# Changing a minibinder against an apicomplexan proteasome subunit beta

The target is proteasome subunit beta from Apicomplexa.

Target sequence: MSRRYDTKTTTFSQEGRLYQVEYALEAINNANLTVGLLCDLGVVLAADKPISTPLLDPGKINEKLYKLDSHMFCAVAGLTADATVLINTCKLYAQRHRYAYGEPQDVEQHVVQICNLKQSYTQFGGLRPFGVSFLFAGWDSHLGFQLYHTDPSGNYSGWKATAIGHNSQPAQSMLRQEWKEGMNLDEALYLAVKVLTKSMDSTMPKADKIEVGMLWRGPNGDGEPTVEMVSESRVAEILSKLTDEAAAKAVESGHSI

Starting minibinder: DDDEDELVRNAAFLAYLSLAYLEERGGDPNDPLLKKFRFNGYEIFLDEDGDAYLRIGDRVYDAEDYVDDDDLDRMERFARRRRR

Computed backbone of the complex, before any changes:
Amino acid sequence: MSRRYDTKTTTFSQEGRLYQVEYALEAINNANLTVGLLCDLGVVLAADKPISTPLLDPGKINEKLYKLDSHMFCAVAGLTADATVLINTCKLYAQRHRYAYGEPQDVEQHVVQICNLKQSYTQFGGLRPFGVSFLFAGWDSHLGFQLYHTDPSGNYSGWKATAIGHNSQPAQSMLRQEWKEGMNLDEALYLAVKVLTKSMDSTMPKADKIEVGMLWRGPNGDGEPTVEMVSESRVAEILSKLTDEAAAKAVESGHSI
Amino acid sequence: DDDEDELVRNAAFLAYLSLAYLEERGGDPNDPLLKKFRFNGYEIFLDEDGDAYLRIGDRVYDAEDYVDDDDLDRMERFARRRRR
Repeated sequence: MSRRYDTKTTTFSQEGRLYQVEYALEAINNANLTVGLLCDLGVVLAADKPISTPLLDPGKINEKLYKLDSHMFCAVAGLTADATVLINTCKLYAQRHRYAYGEPQDVEQHVVQICNLKQSYTQFGGLRPFGVSFLFAGWDSHLGFQLYHTDPSGNYSGWKATAIGHNSQPAQSMLRQEWKEGMNLDEALYLAVKVLTKSMDSTMPKADKIEVGMLWRGPNGDGEPTVEMVSESRVAEILSKLTDEAAAKAVESGHSI
Repeated sequence: DDDEDELVRNAAFLAYLSLAYLEERGGDPNDPLLKKFRFNGYEIFLDEDGDAYLRIGDRVYDAEDYVDDDDLDRMERFARRRRR
């Protein structure tokens, strides 16, 4: 085996890749938090909306959740320009599959397809990695409801509940403590908003500061999968319940006061 | 040879990077909320200590042998930096 060009593979390209990775990671961890929860009856994504960006990015300012197809939606964390490219590509892949095969794309195969693209941009000699992570929520007849996370390296992971963005660590810890098998969709919505709001840097936000979406199969659980944005009034009801719970706990723990 | 070695080094780098991303988010390979962990493009095996092995074609590689210790330390610092 010849080792004539050993120095170029170990020193220069690895250092350059690590700087690009650090940049991507910083962008992901500065992104507004999104929490995803899987239950038997659906998948919930709850997201912290951007606070003040209307002048810089008016077309995407308060949108965090993106419908990809009737049976799939996602959230992204990271560089805005990269996210736009990848979301449009996800929509294209889903549309192409329907056109070619006359059926919705299986969710994991969709996730693998986008991960292949992301990995091709992280290989040596390619462009810089896409500086984004995704939460994908979907349903198909083979695996039912599914929640996936993808990272910039082209890896993916399937989850019962997880989070991306700023403060994802305390959010993950809280999900670990409170997620339970057998939750219905209302319980999943409540928990998603609870974890999101307790992990945000501010006190209880108003309903217009968060975006909540769900994927479900109608009241009987046997209909076509539907991506639905939860109304601001329903979010406000959930936030009111969380405020009441916090007040009740403060009285309980401070009853000697 | 040199081409195969570069392929394995790239795959090992990505595997460890993905594990660092997982840890940085507050997860780990044993997270009870984790249903599956797939490294797209290559097969990744974790032993009981969390050390990564790669299957590329018919060969299996110890991923740690293919990533510089300084790079591993830097990836670990990514996770610690975010927690602080």

All structures and binding changes described here are computed predictions, and none has been confirmed by measurement.

## The first helix and its neighboring loops

The first mutant is N10S/E23M/Y42W. In the binder's first helix, N10 hydrogen-bonds to target R17 and E23 grazes target Q169, while loop residue Y42 brushes target Q123. This binder is predicted to bind more weakly than the starting design, which remains the baseline. S10 only skims target Q123, and M23 and W42 stay peripheral. Serine may be too short to replace the asparagine's hydrogen bond, though the changes are not tested separately.

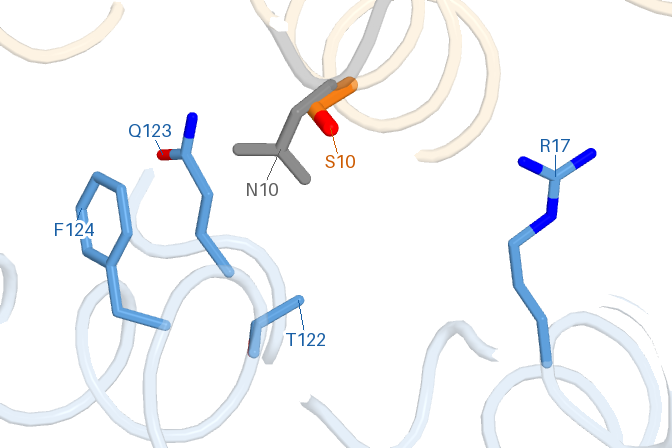
N10S near target R17, Q123 and F124, with the old side chain gray, the new one orange and target residues blue. Dashes in these pictures mark polar contacts in a single prediction; the description keeps to bonds found in a majority of the models.

E24Q changes a first-helix glutamate that lies against target L25 and N29 and hydrogen-bonds to N29 and, through its backbone, Q169. Once it is made, the modelled interaction is strengthened, and E24Q joins the baseline. Q24 keeps only the hydrogen bond to N29. A neutral amide may cost less to shield from water than a carboxylate does.

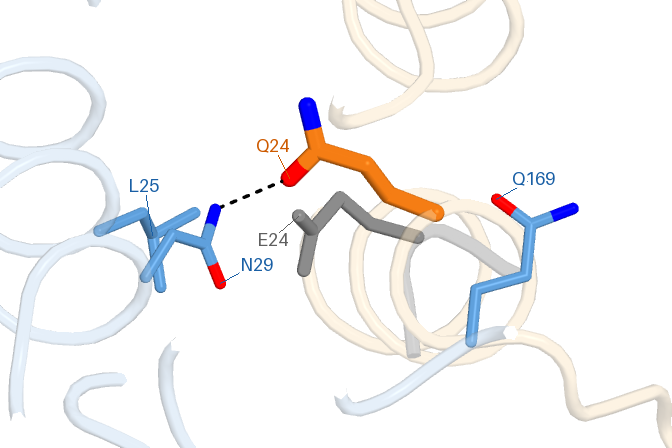
E24Q beside target L25, N29 and Q169.

In F13I/R25D/L34N, binder F13 rests on target R17 and L18, and loop residue L34 on target W159. Binder R25 lies against target H149 and hydrogen-bonds to it, to T162 and to the A163 backbone. The mutant is expected to lose much of its affinity. No reliable bound arrangement emerges. A short, acidic aspartate is unlikely to reproduce arginine's hydrogen bonds, but either hydrophobic position could also be responsible.

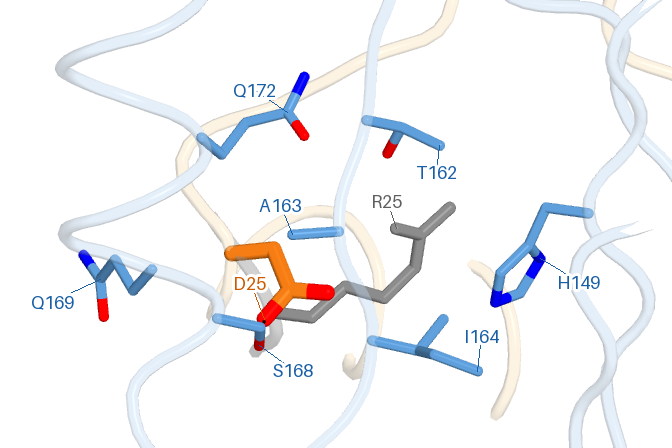
R25D near target H149, T162 and A163.

F13L/Y21F/F39V alters the binder's aromatic residues: F13 on target R17 and L18, Y21 on target L25, H149 and D151, and loop residue F39 on target S153, G154 and N155. For predicted binding, the combination is very harmful. L13 makes no lasting contact, F21 loses H149, and V39 reaches only N155. Smaller side chains probably leave gaps, though the missing tyrosine hydroxyl may matter too.

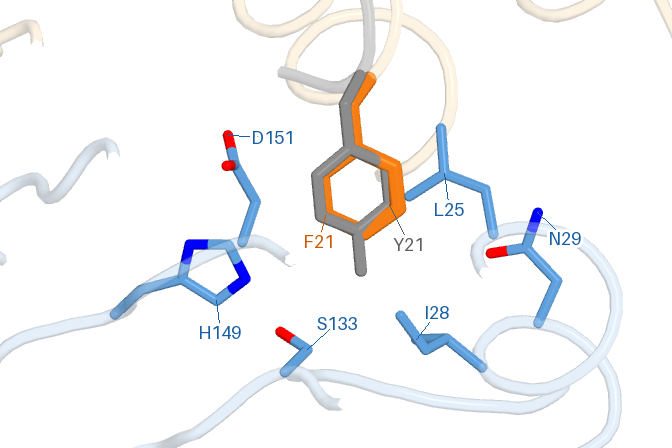
Y21F among target L25, H149 and D151.

F39I changes only the binder ring that covers target S153 through N155. This mutant is predicted to bind more weakly than the baseline. Like valine, isoleucine touches only N155, and the backbone hydrogen bond from binder R38 to N155 again disappears. A flat ring seems to fit this turn of the target better than a branched side chain.

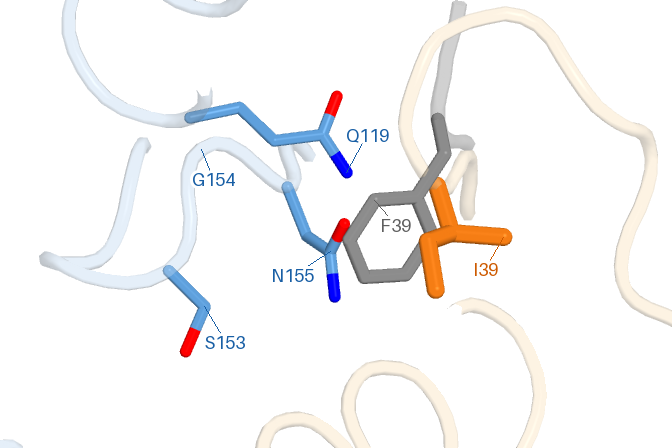
F39I beside target S153, G154 and N155.

L17T replaces a first-helix leucine that sits against target V21. With this change, the computed interaction stays about as strong as in the baseline, which keeps leucine. T17 still meets V21 and hydrogen-bonds to target S153, while binder S18 loses its bond to that serine. The gain and loss may cancel.

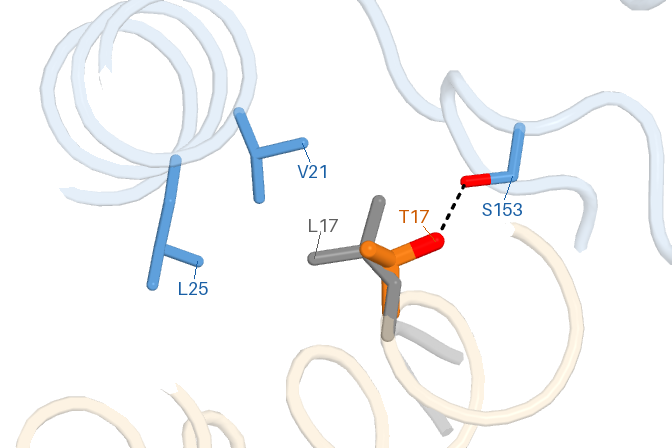
L17T near target V21, L25 and S153.

## The loop facing target W159 and R176

D31E lengthens a binder aspartate that lies against target W159 and forms a salt bridge with target R176. The mutant is expected to lose affinity. E31 retains both interactions and also packs against R176, so its contacts do not explain the decline. A longer, more flexible side chain may be costlier to hold in place.

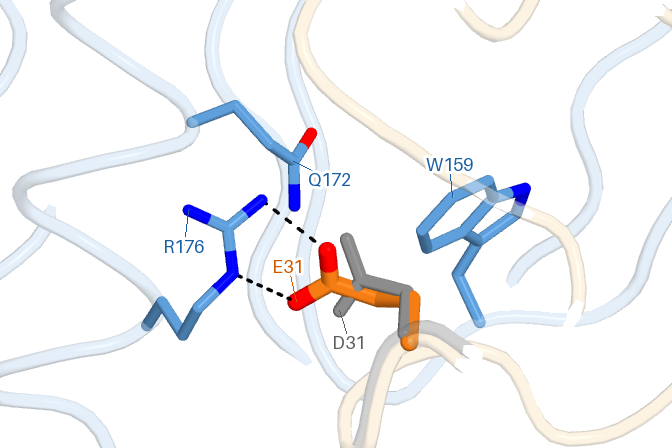
D31E beside target W159 and R176.

D31L puts a hydrophobic side chain of similar size at the same salt-bridging position. For modelled binding, this is very harmful, and the complex can no longer be predicted with confidence. Leucine cannot pair with the charge of target R176. Together, these mutants suggest that charge matters most here and that aspartate offers the better reach.

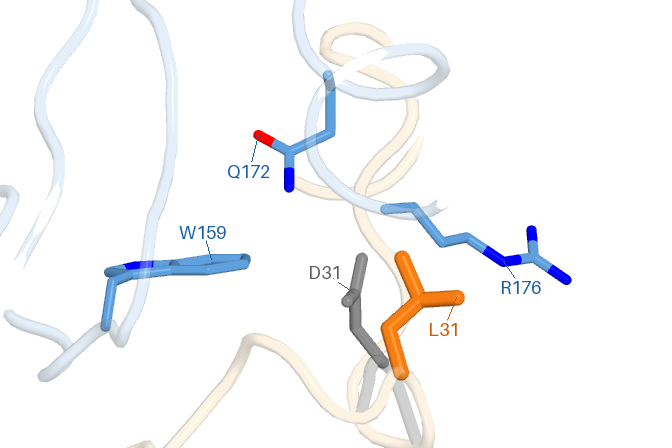
D31L beside target W159 and R176.

G26H adds a side chain to a binder loop glycine whose backbone hydrogen-bonds to target R176. This binder is predicted to bind far more weakly than the baseline. H26 contacts target W159 and Q172, but the backbone bond is gone. The loop probably needs glycine's small size or unusual backbone angles, and added contact does not compensate.

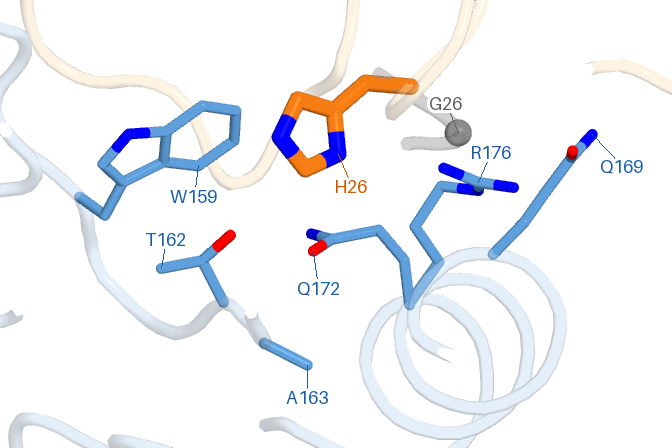
G26H among target W159, Q172 and R176.

## The strand and the surfaces flanking it

In F13W/R38K, binder F13 contacts target R17 and L18, while strand residue R38 lies against target Y156 and makes backbone hydrogen bonds with Y156 and N155. Once both changes are made, predicted binding is essentially preserved, and neither is carried forward. W13 keeps the old contacts and adds target V21, suggesting room for a larger ring. K38 reproduces arginine's contacts, probably because the hydrogen bonds belong to the backbone.

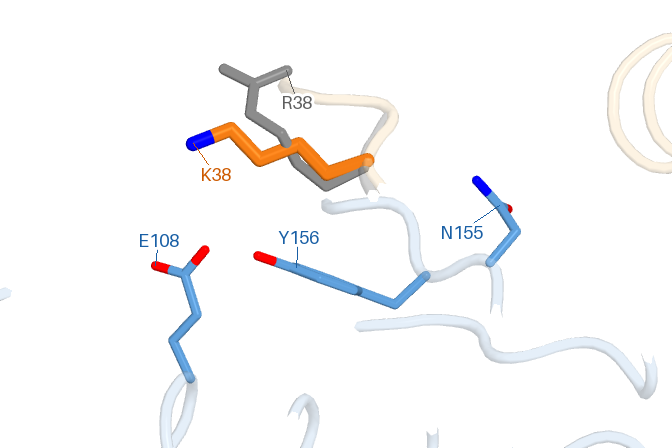
R38K beside target N155 and Y156.

E6L/L14N changes the first helix, where binder E6 touches target T9 and binder L14 sits against target T122 and S153. The mutant is expected to gain affinity and becomes the baseline. L6 now rests on target F124, while N14 hydrogen-bonds to target R17 and T122 and stays against S153. Each plausibly suits its surroundings, leucine beside an aromatic ring and an amide among polar groups, but neither can be credited alone.

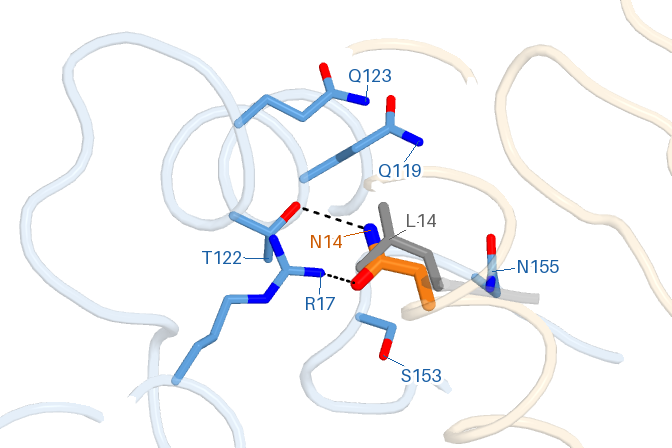
L14N among target R17, T122 and S153.

L33K replaces a binder loop leucine nestled among target W159, K160, A161, L175, R176 and W179. For computed binding, the change is very harmful. K33 keeps the backbone pairing with K160, touches K160 and W179, and hydrogen-bonds to the R176 backbone, but loses its packing against W159, A161, L175 and R176. A positive charge probably fits poorly in a largely hydrophobic pocket bordered by lysine and arginine.

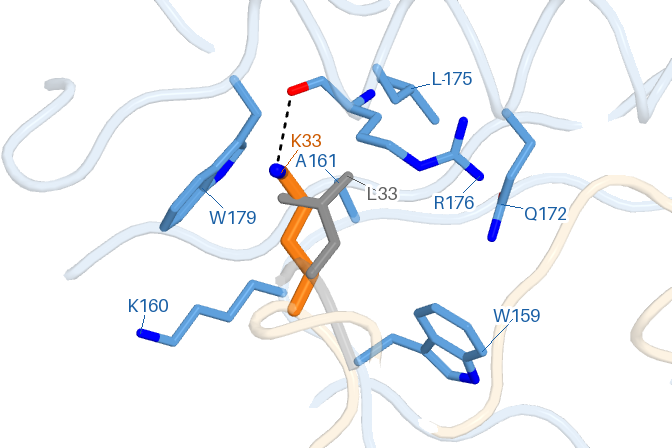
L33K among target W159, A161, L175, R176 and W179.

## The rim of the interface

In E23D/D71M/R82Y, binder D71 in the second helix lies against target L18, while binder E23 and R82 have no persistent target contact in the baseline. This mutant is predicted to bind more strongly, and all three changes are carried forward. M71 only grazes L18, and D23 and Y82 make no lasting contact, so direct contacts do not explain the gain. Removing a charge beside the target leucine might help, as might a subtle repositioning of the binder.

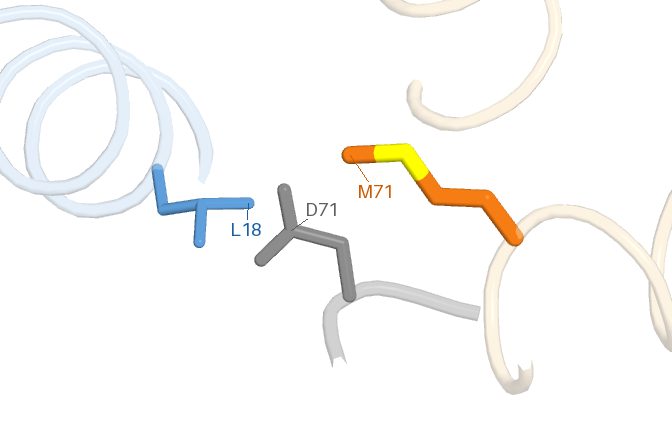
D71M near target L18, with the old binder overlaid on the new pose.

N10V/N14F/N40R replaces hydrogen-bonding asparagines in the binder. N10 bonds to target Q123 and the F124 backbone, N14 to target T122 and S153, and loop residue N40 to target N116, Q119 and N155. Once these changes are made, the modelled interaction is severely undermined, so the baseline stands. V10 and F14 both pack against target F12 and Q123 but form no hydrogen bonds. R40 still bonds to N116 and Q119 but loses the backbone bonds made at this position. Extra hydrophobic contact seems a poor substitute for this polar network, though each change's share is unknown.

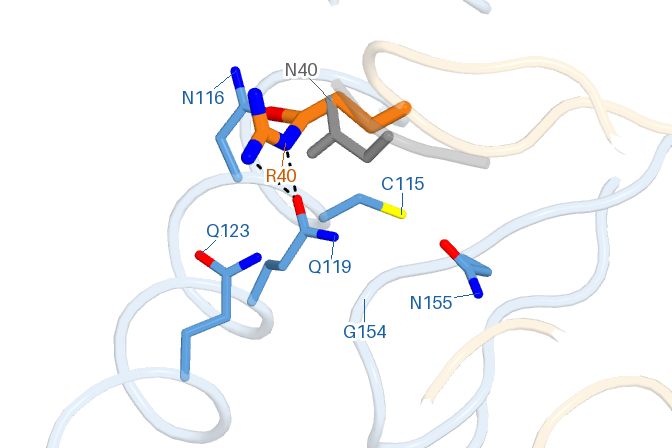
N40R near target N116, Q119 and N155.

## What the target favors

The best design carries E6L/L14N/E23D/E24Q/D71M/R82Y. It has a confidently modelled interface and is predicted to bind far more strongly than the starting design.

Final sequence: DDDEDLLVRNAAFNAYLSLAYLDQRGGDPNDPLLKKFRFNGYEIFLDEDGDAYLRIGDRVYDAEDYVDDDMLDRMERFARRYRR

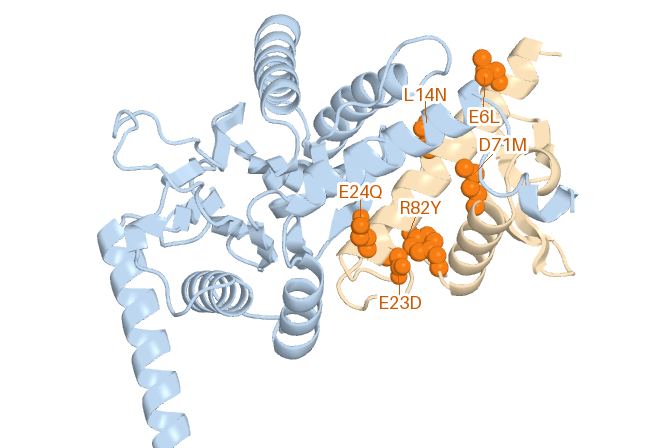
The final complex, with the target pale blue, the binder pale orange and side chains that differ from the start shown as orange spheres.

The predictions favor keeping the binder loop that faces target W159 and R176: glycine at 26, a short acidic side chain at 31 and leucine at 33. Next to it, binder residues 35, 36 and 38 pair with a target strand through their backbones, and position 38 appears to accept lysine or arginine. Position 39 favors phenylalanine over isoleucine or valine.

Along the first helix, the predictions favor neutral glutamine at 24, facing target N29, while 17 tolerates leucine or threonine. Evidence from combined changes also supports leucine at 6, an aromatic ring at 13, tyrosine at 21, arginine at 25, and asparagines at 10, 14 and loop position 40.

By these predictions, a binder should avoid bulk at 26, a longer or uncharged side chain at 31, a positive charge at 33, and trading the asparagines' hydrogen bonds for hydrophobic contact.